A nanobody against cotton auxin-induced protein 15A

The surface that the nanobody covered on auxin-induced protein 15A, from cotton (Gossypium), combined a short strand, neighboring helices and several loops, with hydrophobic side chains lying among polar and acidic ones. All structures and binding outcomes here were estimated by computation, and none was measured.

Target sequence: MSYDDEEGLPLDVPKGHFVVYVGENRSRYIVPISFLSRPEFQSLLHQAEEEFGFDHERGLTIPCEEVVFQSLTSMLR

Starting nanobody: QVQLVESGGGLVQAGGSLRLSCAASGSGVEYGVMGWYRQAPGKQRELVAAITSDGTTEYADSVKGRFTLSRDNAKNTVYLQMNSLKPEDTAVYYCNVILNGVYWGQGTQVTVSS

Structure prediction before any mutation:
């Protein structure tokens, strides 16, 4: 069993999926790559860019609340 | 710390082809989702193509059939082959990797002349 010190657990991620971090606590979620083409998910990425700016030296956190994210992802299935 | 280096942009005539490269370095990048996004003047950044470490791809509808994304996991490098280019493809193209966050490259300009 891998121990997670600083990064997500890559061994837990199914094929065709990736990890995102959501909200102030940067909670970890595993989502399918098809979300990247979905307008609803693209909107979340745009909100992150507007809230945090375009900073090429720093990654982005999805700024929506976890409960909102969970509801959205259940709809995108 | 994750770093991304894009290359391959430039000026090309409509109908032409271009190949972009993006090399990733840093802890854990071999597990990240790598992709290309583009931003044209006055528009928001949009997905072009993305690929997981296992080779699963996703494309924007506007580029399907014209662009092909591939990944060399030994080099942690992705290649975007862009064929049948149109003036509407003109933009700054940004490589990214999604890992424990989202990390972006500096961008490379692609200009397609009519």

Residues are numbered sequentially along each chain, not by an antibody scheme. At the start, the binder's CDR2 loop lay against target Lys15, Gly16 and Ile33, CDR3 reached Phe18, Leu36 and Leu60, and framework residues met Leu36, Ser37, His46 and Glu49. Each variant was built on the best design so far and compared with it.

The first variant, E58S, changed a CDR2 glutamate that packed against target Ile33, Ser34 and Ser37 and hydrogen-bonded to Ser37. Its predicted effect on binding was detrimental. The variant could not be placed reliably on the target. Serine was probably too short to cover that stretch of helix.

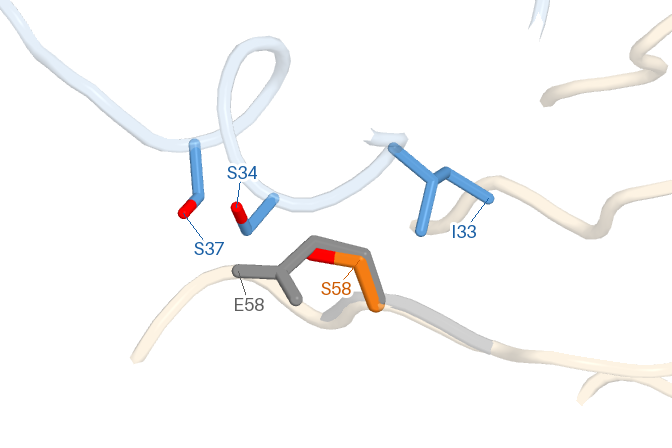
E58S laid onto the earlier pose beside target Ile33, Ser34 and Ser37, with the old side chain gray, the new one orange and target residues blue. Dashes in these pictures mark polar contacts in a single prediction; the discussion ignores those that don't recur across predictions.

Next came S27V/I98M/N100I. Binder Ile98, in CDR3, rested on target Phe18 and Leu36, while Ser27 in CDR1 and Asn100 in CDR3 had no steady contact. Relative to the starting design, predicted affinity was lowered. No convincing complex emerged. Flexible methionine may have fitted the hydrophobic patch poorly, but the other substitutions could equally have been responsible.

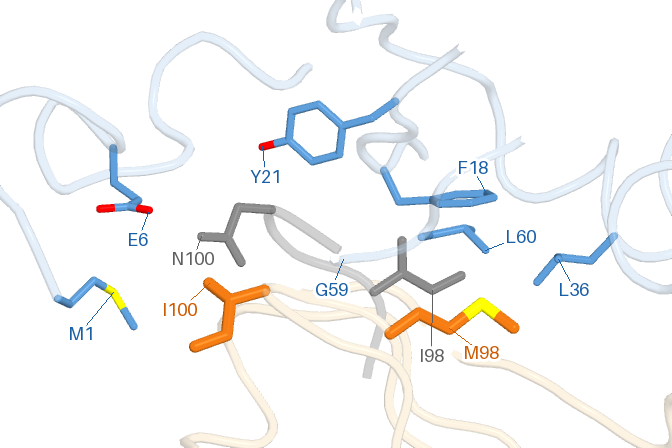
N100I and I98M, with target residues including Phe18, Leu36 and Leu60.

E58D/G101N/Y103W altered the binder glutamate at target Ser37 along with CDR3 Gly101, which grazed target Leu60, and Tyr103, which had no steady partner. Adding these substitutions was expected to weaken binding. The docking was uncertain. Aspartate keeps the charge but shortens the reach, which would agree with E58S, although its effect was not isolated.

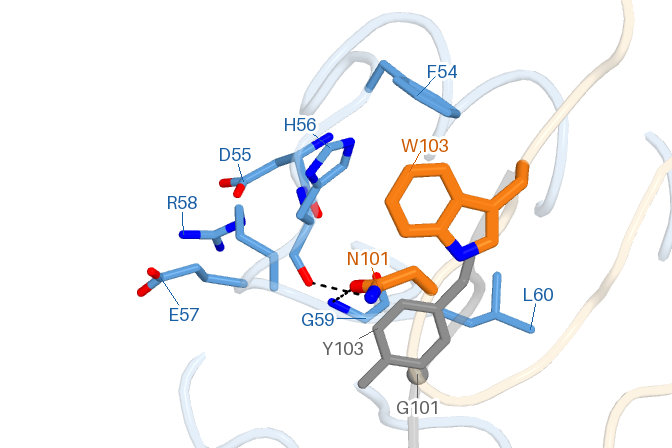
G101N and Y103W near the target loop from Phe54 to Leu60.

I98V trimmed one carbon from the binder side chain resting on target Phe18 and Leu36. The computed result was poorer binding. No dependable pose was found, and valine plausibly left the hydrophobic patch underfilled.

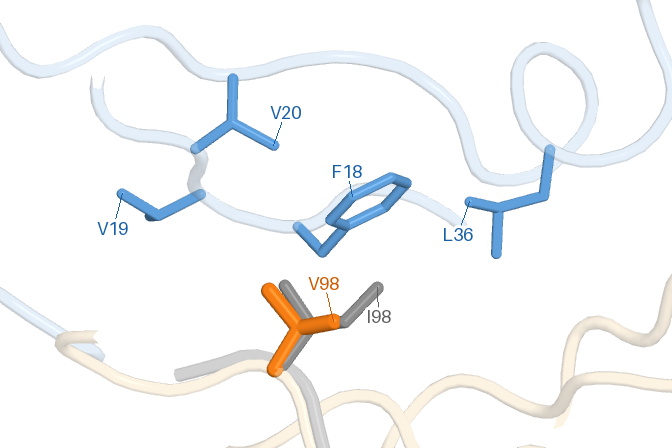
I98V laid onto the earlier pose, with target Phe18, Val19, Val20 and Leu36.

I98L moved the branch point of that same side chain on target Phe18 and Leu36 without changing its size. Swapping in leucine gave a stronger predicted binder, which became the best design so far. Leu98 kept both partners. Binder Leu99 gained a backbone-to-backbone hydrogen bond with target Leu60, Thr56 gained a hydrogen bond to the backbone of target Gly16, and Val102 shifted from target Leu60 to Glu49. Leucine branches farther from the backbone than isoleucine or valine, which may have let CDR3 settle more comfortably.

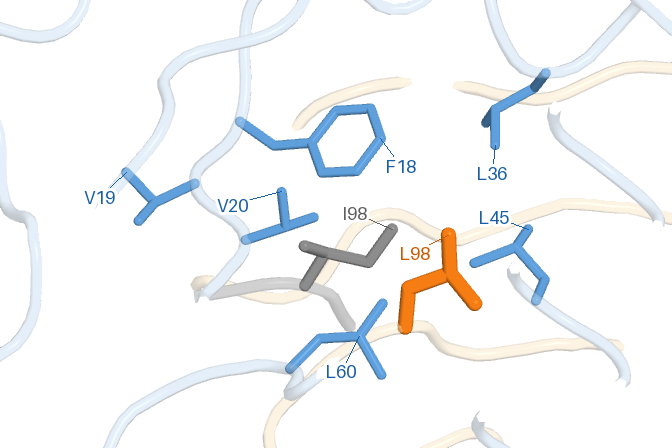
I98L among target residues including Phe18, Leu36, Leu45 and Leu60.

T52Q lengthened a CDR2 residue that sat against target Gly16 and Ile33. The modelled effect on binding was unfavorable. Gln52 instead reached target Leu9 and hydrogen-bonded to the His17 backbone, while binder Val102 and Trp104 stopped packing on target Glu49. The new hydrogen bond apparently did not make up for losing the close fit of threonine.

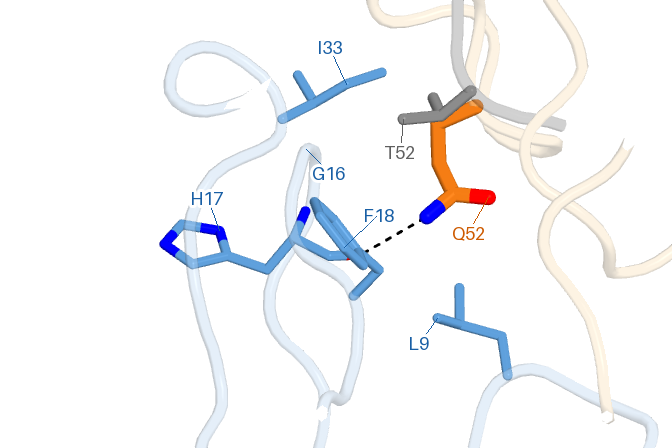
T52Q with target Leu9, Gly16, His17, Phe18 and Ile33.

In I51F/N100D/G101D, the binder's original Ile51 in CDR2 skimmed target Ile33, Asn100 now hydrogen-bonded to the backbone of target Asp55, and Gly101 brushed target Leu60. Against the I98L design, predicted affinity fell sharply. The binder found no reliable position. The new aspartates may have been repelled by the target's Asp55 and Glu57, or the bulky phenylalanine may have disturbed CDR2.

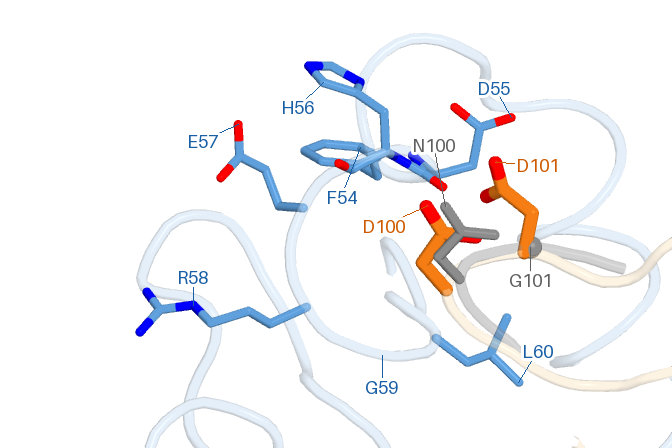
N100D and G101D laid onto the earlier pose, beside the target loop from Phe54 to Leu60.

T52L/L98F/V102A replaced binder Thr52 (on target Gly16 and Ile33), Leu98 (on Phe18 and Leu36) and Val102 (on Glu49). Together they were expected to make binding much weaker. The complex was too uncertain to read contacts from. Crowding at positions 52 and 98 and lost packing at 102 were all possible causes.

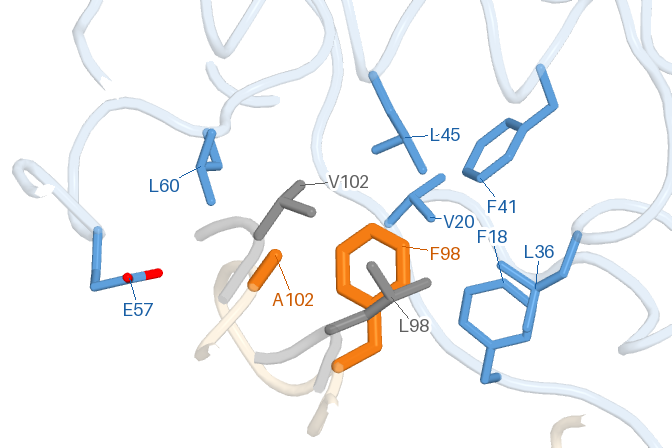
L98F and V102A, with target residues including Phe18, Leu36, Leu45 and Leu60.

A50V/T52S/L98A enlarged CDR2 Ala50, which touched target Ile33, and shrank binder Thr52 (on target Gly16 and Ile33) and Leu98 (on Phe18 and Leu36). The prediction came out at far poorer binding. Again there was no trustworthy pose. Alanine at 98 would remove most of a hydrophobic contact, consistent with I98V, though the CDR2 substitutions may have contributed.

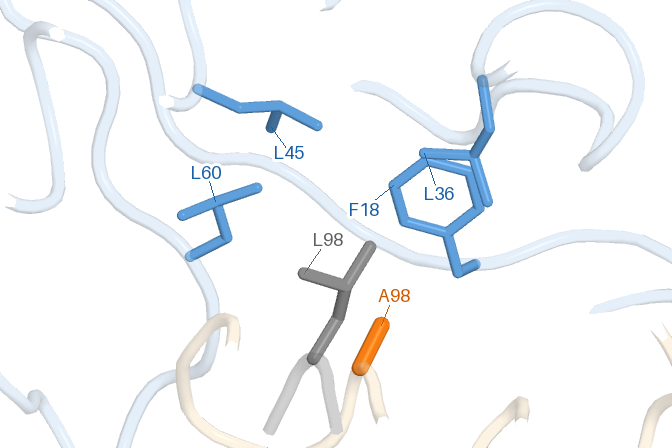
L98A with target Phe18, Leu36, Leu45 and Leu60.

L99F changed the CDR3 residue whose backbone paired with that of target Leu60. Swapping it in left a much weaker predicted binder, with no well-defined placement. Phenylalanine has the same backbone groups as leucine, so the earlier contact alone did not explain this. The ring may have disturbed the shape of the loop.

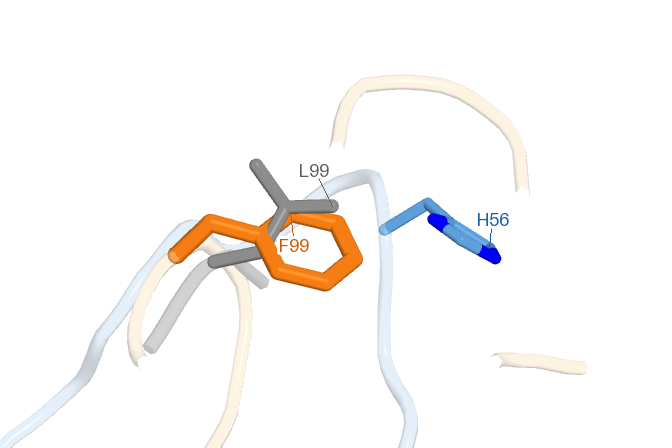
L99F with target His56.

N100G removed the side chain of the binder asparagine that hydrogen-bonded to the target's Asp55 backbone. The computed effect was strongly detrimental. No settled binding mode remained. Glycine probably cost a polar contact and also made CDR3 more flexible.

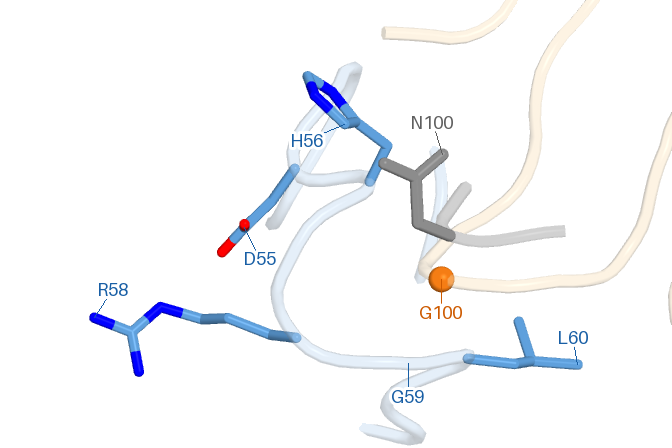
N100G near target Asp55, His56, Arg58, Gly59 and Leu60.

E30R/Y31K/E58Y involved CDR1 Glu30, which had no steady contact, CDR1 Tyr31, which by then lay on target Leu9, and binder Glu58, on target Ile33, Ser34 and Ser37. Relative to the I98L design, predicted affinity was raised, and all three substitutions were carried forward. Tyr58 kept the glutamate's partners and the hydrogen bond to Ser37. Arg30 and Lys31 made no steady contacts, and binder Trp104 lost its packing on target Glu49. Tyrosine offers the reach that serine and aspartate lack, plus a broad ring, while the added positive charge may have suited this acidic target. Neither explanation was tested alone.

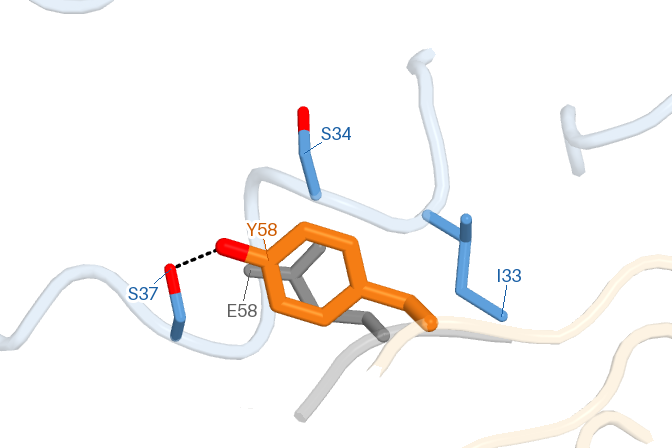
E58Y with target Ile33, Ser34 and Ser37.

T56A/Y58I/V102A replaced binder Thr56, which packed on target Gly16 and hydrogen-bonded to its backbone, Tyr58, which covered target Ile33, Ser34 and Ser37, and Val102, on target Glu49. Adding them was predicted to weaken binding greatly. Ala56 only grazed Gly16 and Ile33, Ile58 kept the packing but not the Ser37 hydrogen bond, and Ala102 had no steady partner. Binder Leu98 also came off target Phe18. Losing the hydroxyl groups along with some packing probably loosened the whole interface.

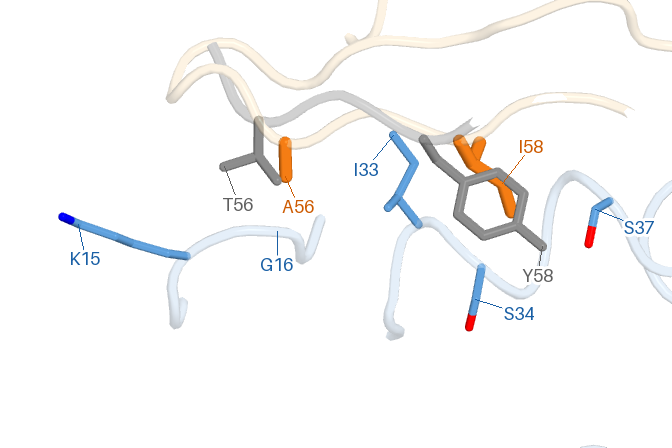
Y58I and T56A with target Lys15, Gly16, Ile33, Ser34 and Ser37.

N100S shortened binder Asn100, which at this stage only brushed target Gly53, Phe54, His56, Gly59 and Leu60. The modelled outcome was poorer binding. Yet Ser100 packed against target Asp55 and hydrogen-bonded to it, so the contacts did not explain the loss. Taken with N100G, this suggested that asparagine might help shape CDR3.

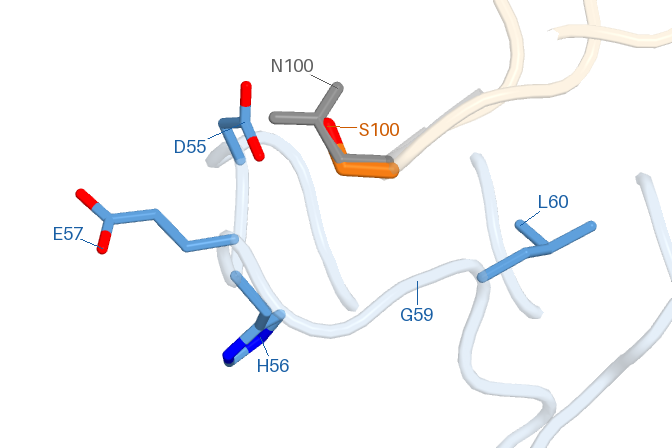
N100S near target Asp55, His56, Glu57, Gly59 and Leu60.

M34S/S53R/G101R changed CDR1 Met34 and CDR2 Ser53, neither in steady contact with the target, and CDR3 Gly101, which skimmed target Leu60. Swapping these in produced a stronger predicted binder, and it became the best design so far. Arg53 formed a salt bridge with target Asp4, hydrogen-bonded to the Gly8 backbone and packed on Leu9. Arg101 lightly touched target Glu51, Phe54 and Leu60, and Ser34 had no steady partner. Binder Val102 regained target Leu60 and Trp104 packed on Glu49 again, although Leu98 lost Leu36. A long, positive side chain reaching the acidic N-terminal loop was the likeliest source of the gain, but no variant isolated it.

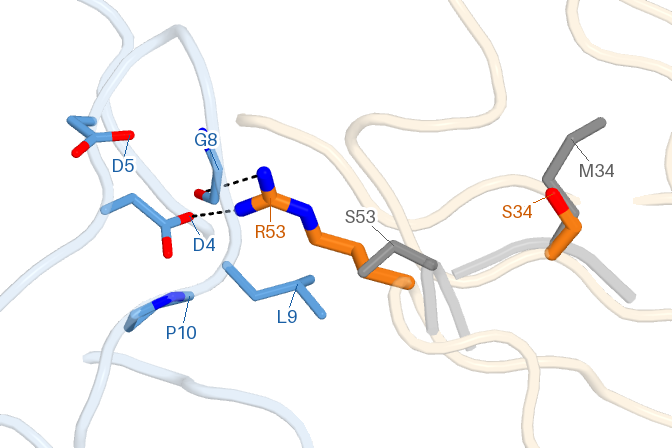
S53R and M34S with target Asp4, Asp5, Gly8, Leu9 and Pro10.

T52L/R53P/R101P replaced binder Thr52 (on target Gly16 and Ile33), Arg53 (engaging Asp4, Gly8 and Leu9) and Arg101 (brushing Glu51, Phe54 and Leu60). The predicted effect was severely detrimental. Leu52 spread over target Gly16, His17, Phe18 and Ile33, and Pro101 packed on Phe54, but Pro53 merely grazed Leu9. Binder Ala50 lost target Ile33, Tyr58 lost Ser34, and Leu98 lost Phe18. The salt bridge was gone, and the larger leucine and rigid prolines may have pushed neighboring residues out of place.

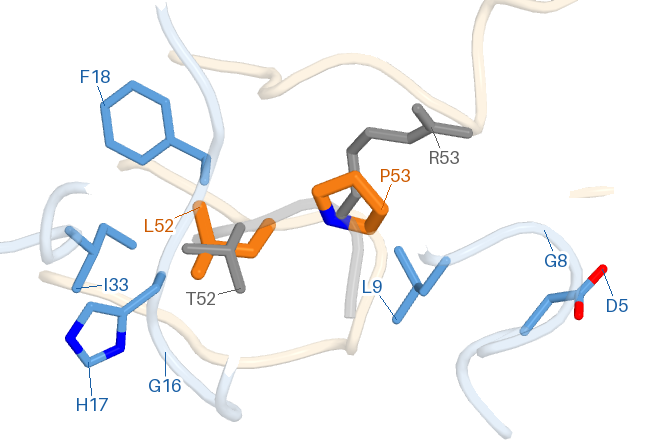
T52L and R53P with target residues including Gly8, Leu9, Gly16, Phe18 and Ile33.

The best design overall carried E30R/Y31K/M34S/S53R/E58Y/I98L/G101R. It was predicted to bind far better than the starting nanobody, with a confidently modelled interface.

Final nanobody: QVQLVESGGGLVQAGGSLRLSCAASGSGVRKGVSGWYRQAPGKQRELVAAITRDGTTYYADSVKGRFTLSRDNAKNTVYLQMNSLKPEDTAVYYCNVLLNRVYWGQGTQVTVSS

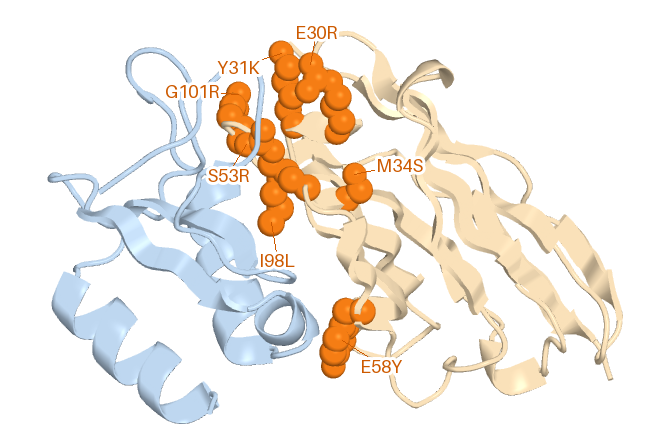
The whole final complex, with the target pale blue, the binder pale orange and side chains that differ from the start as orange spheres.

For this target, the predictions favored a closely fitted hydrophobic center, with binder Val33 and Leu98 on target Phe18, Leu47 on Leu36, and Ala50 and Thr52 on Ile33. Leucine was preferred at 98 and compact threonine at 52. Around that center they favored polar groups with the right reach: binder Asp54 and Thr56 at the target's Gly16 backbone, a long hydrogen-bonding side chain such as tyrosine at 58 for Ser37, and arginine at 53 for Asp4, though the last two arrived in combinations. CDR3 fared best with Leu99 pairing with the backbone of target Leu60, Asn100 retained, and Val102 joining framework Trp104 against target Glu49. The predictions argued against short side chains at binder positions 58, 98 and 100, glutamine at 52 and phenylalanine at 99. Less certainly, they also disfavored stripping the hydroxyls from 56 and 58, adding acidic residues to CDR3 and putting prolines at 53 and 101.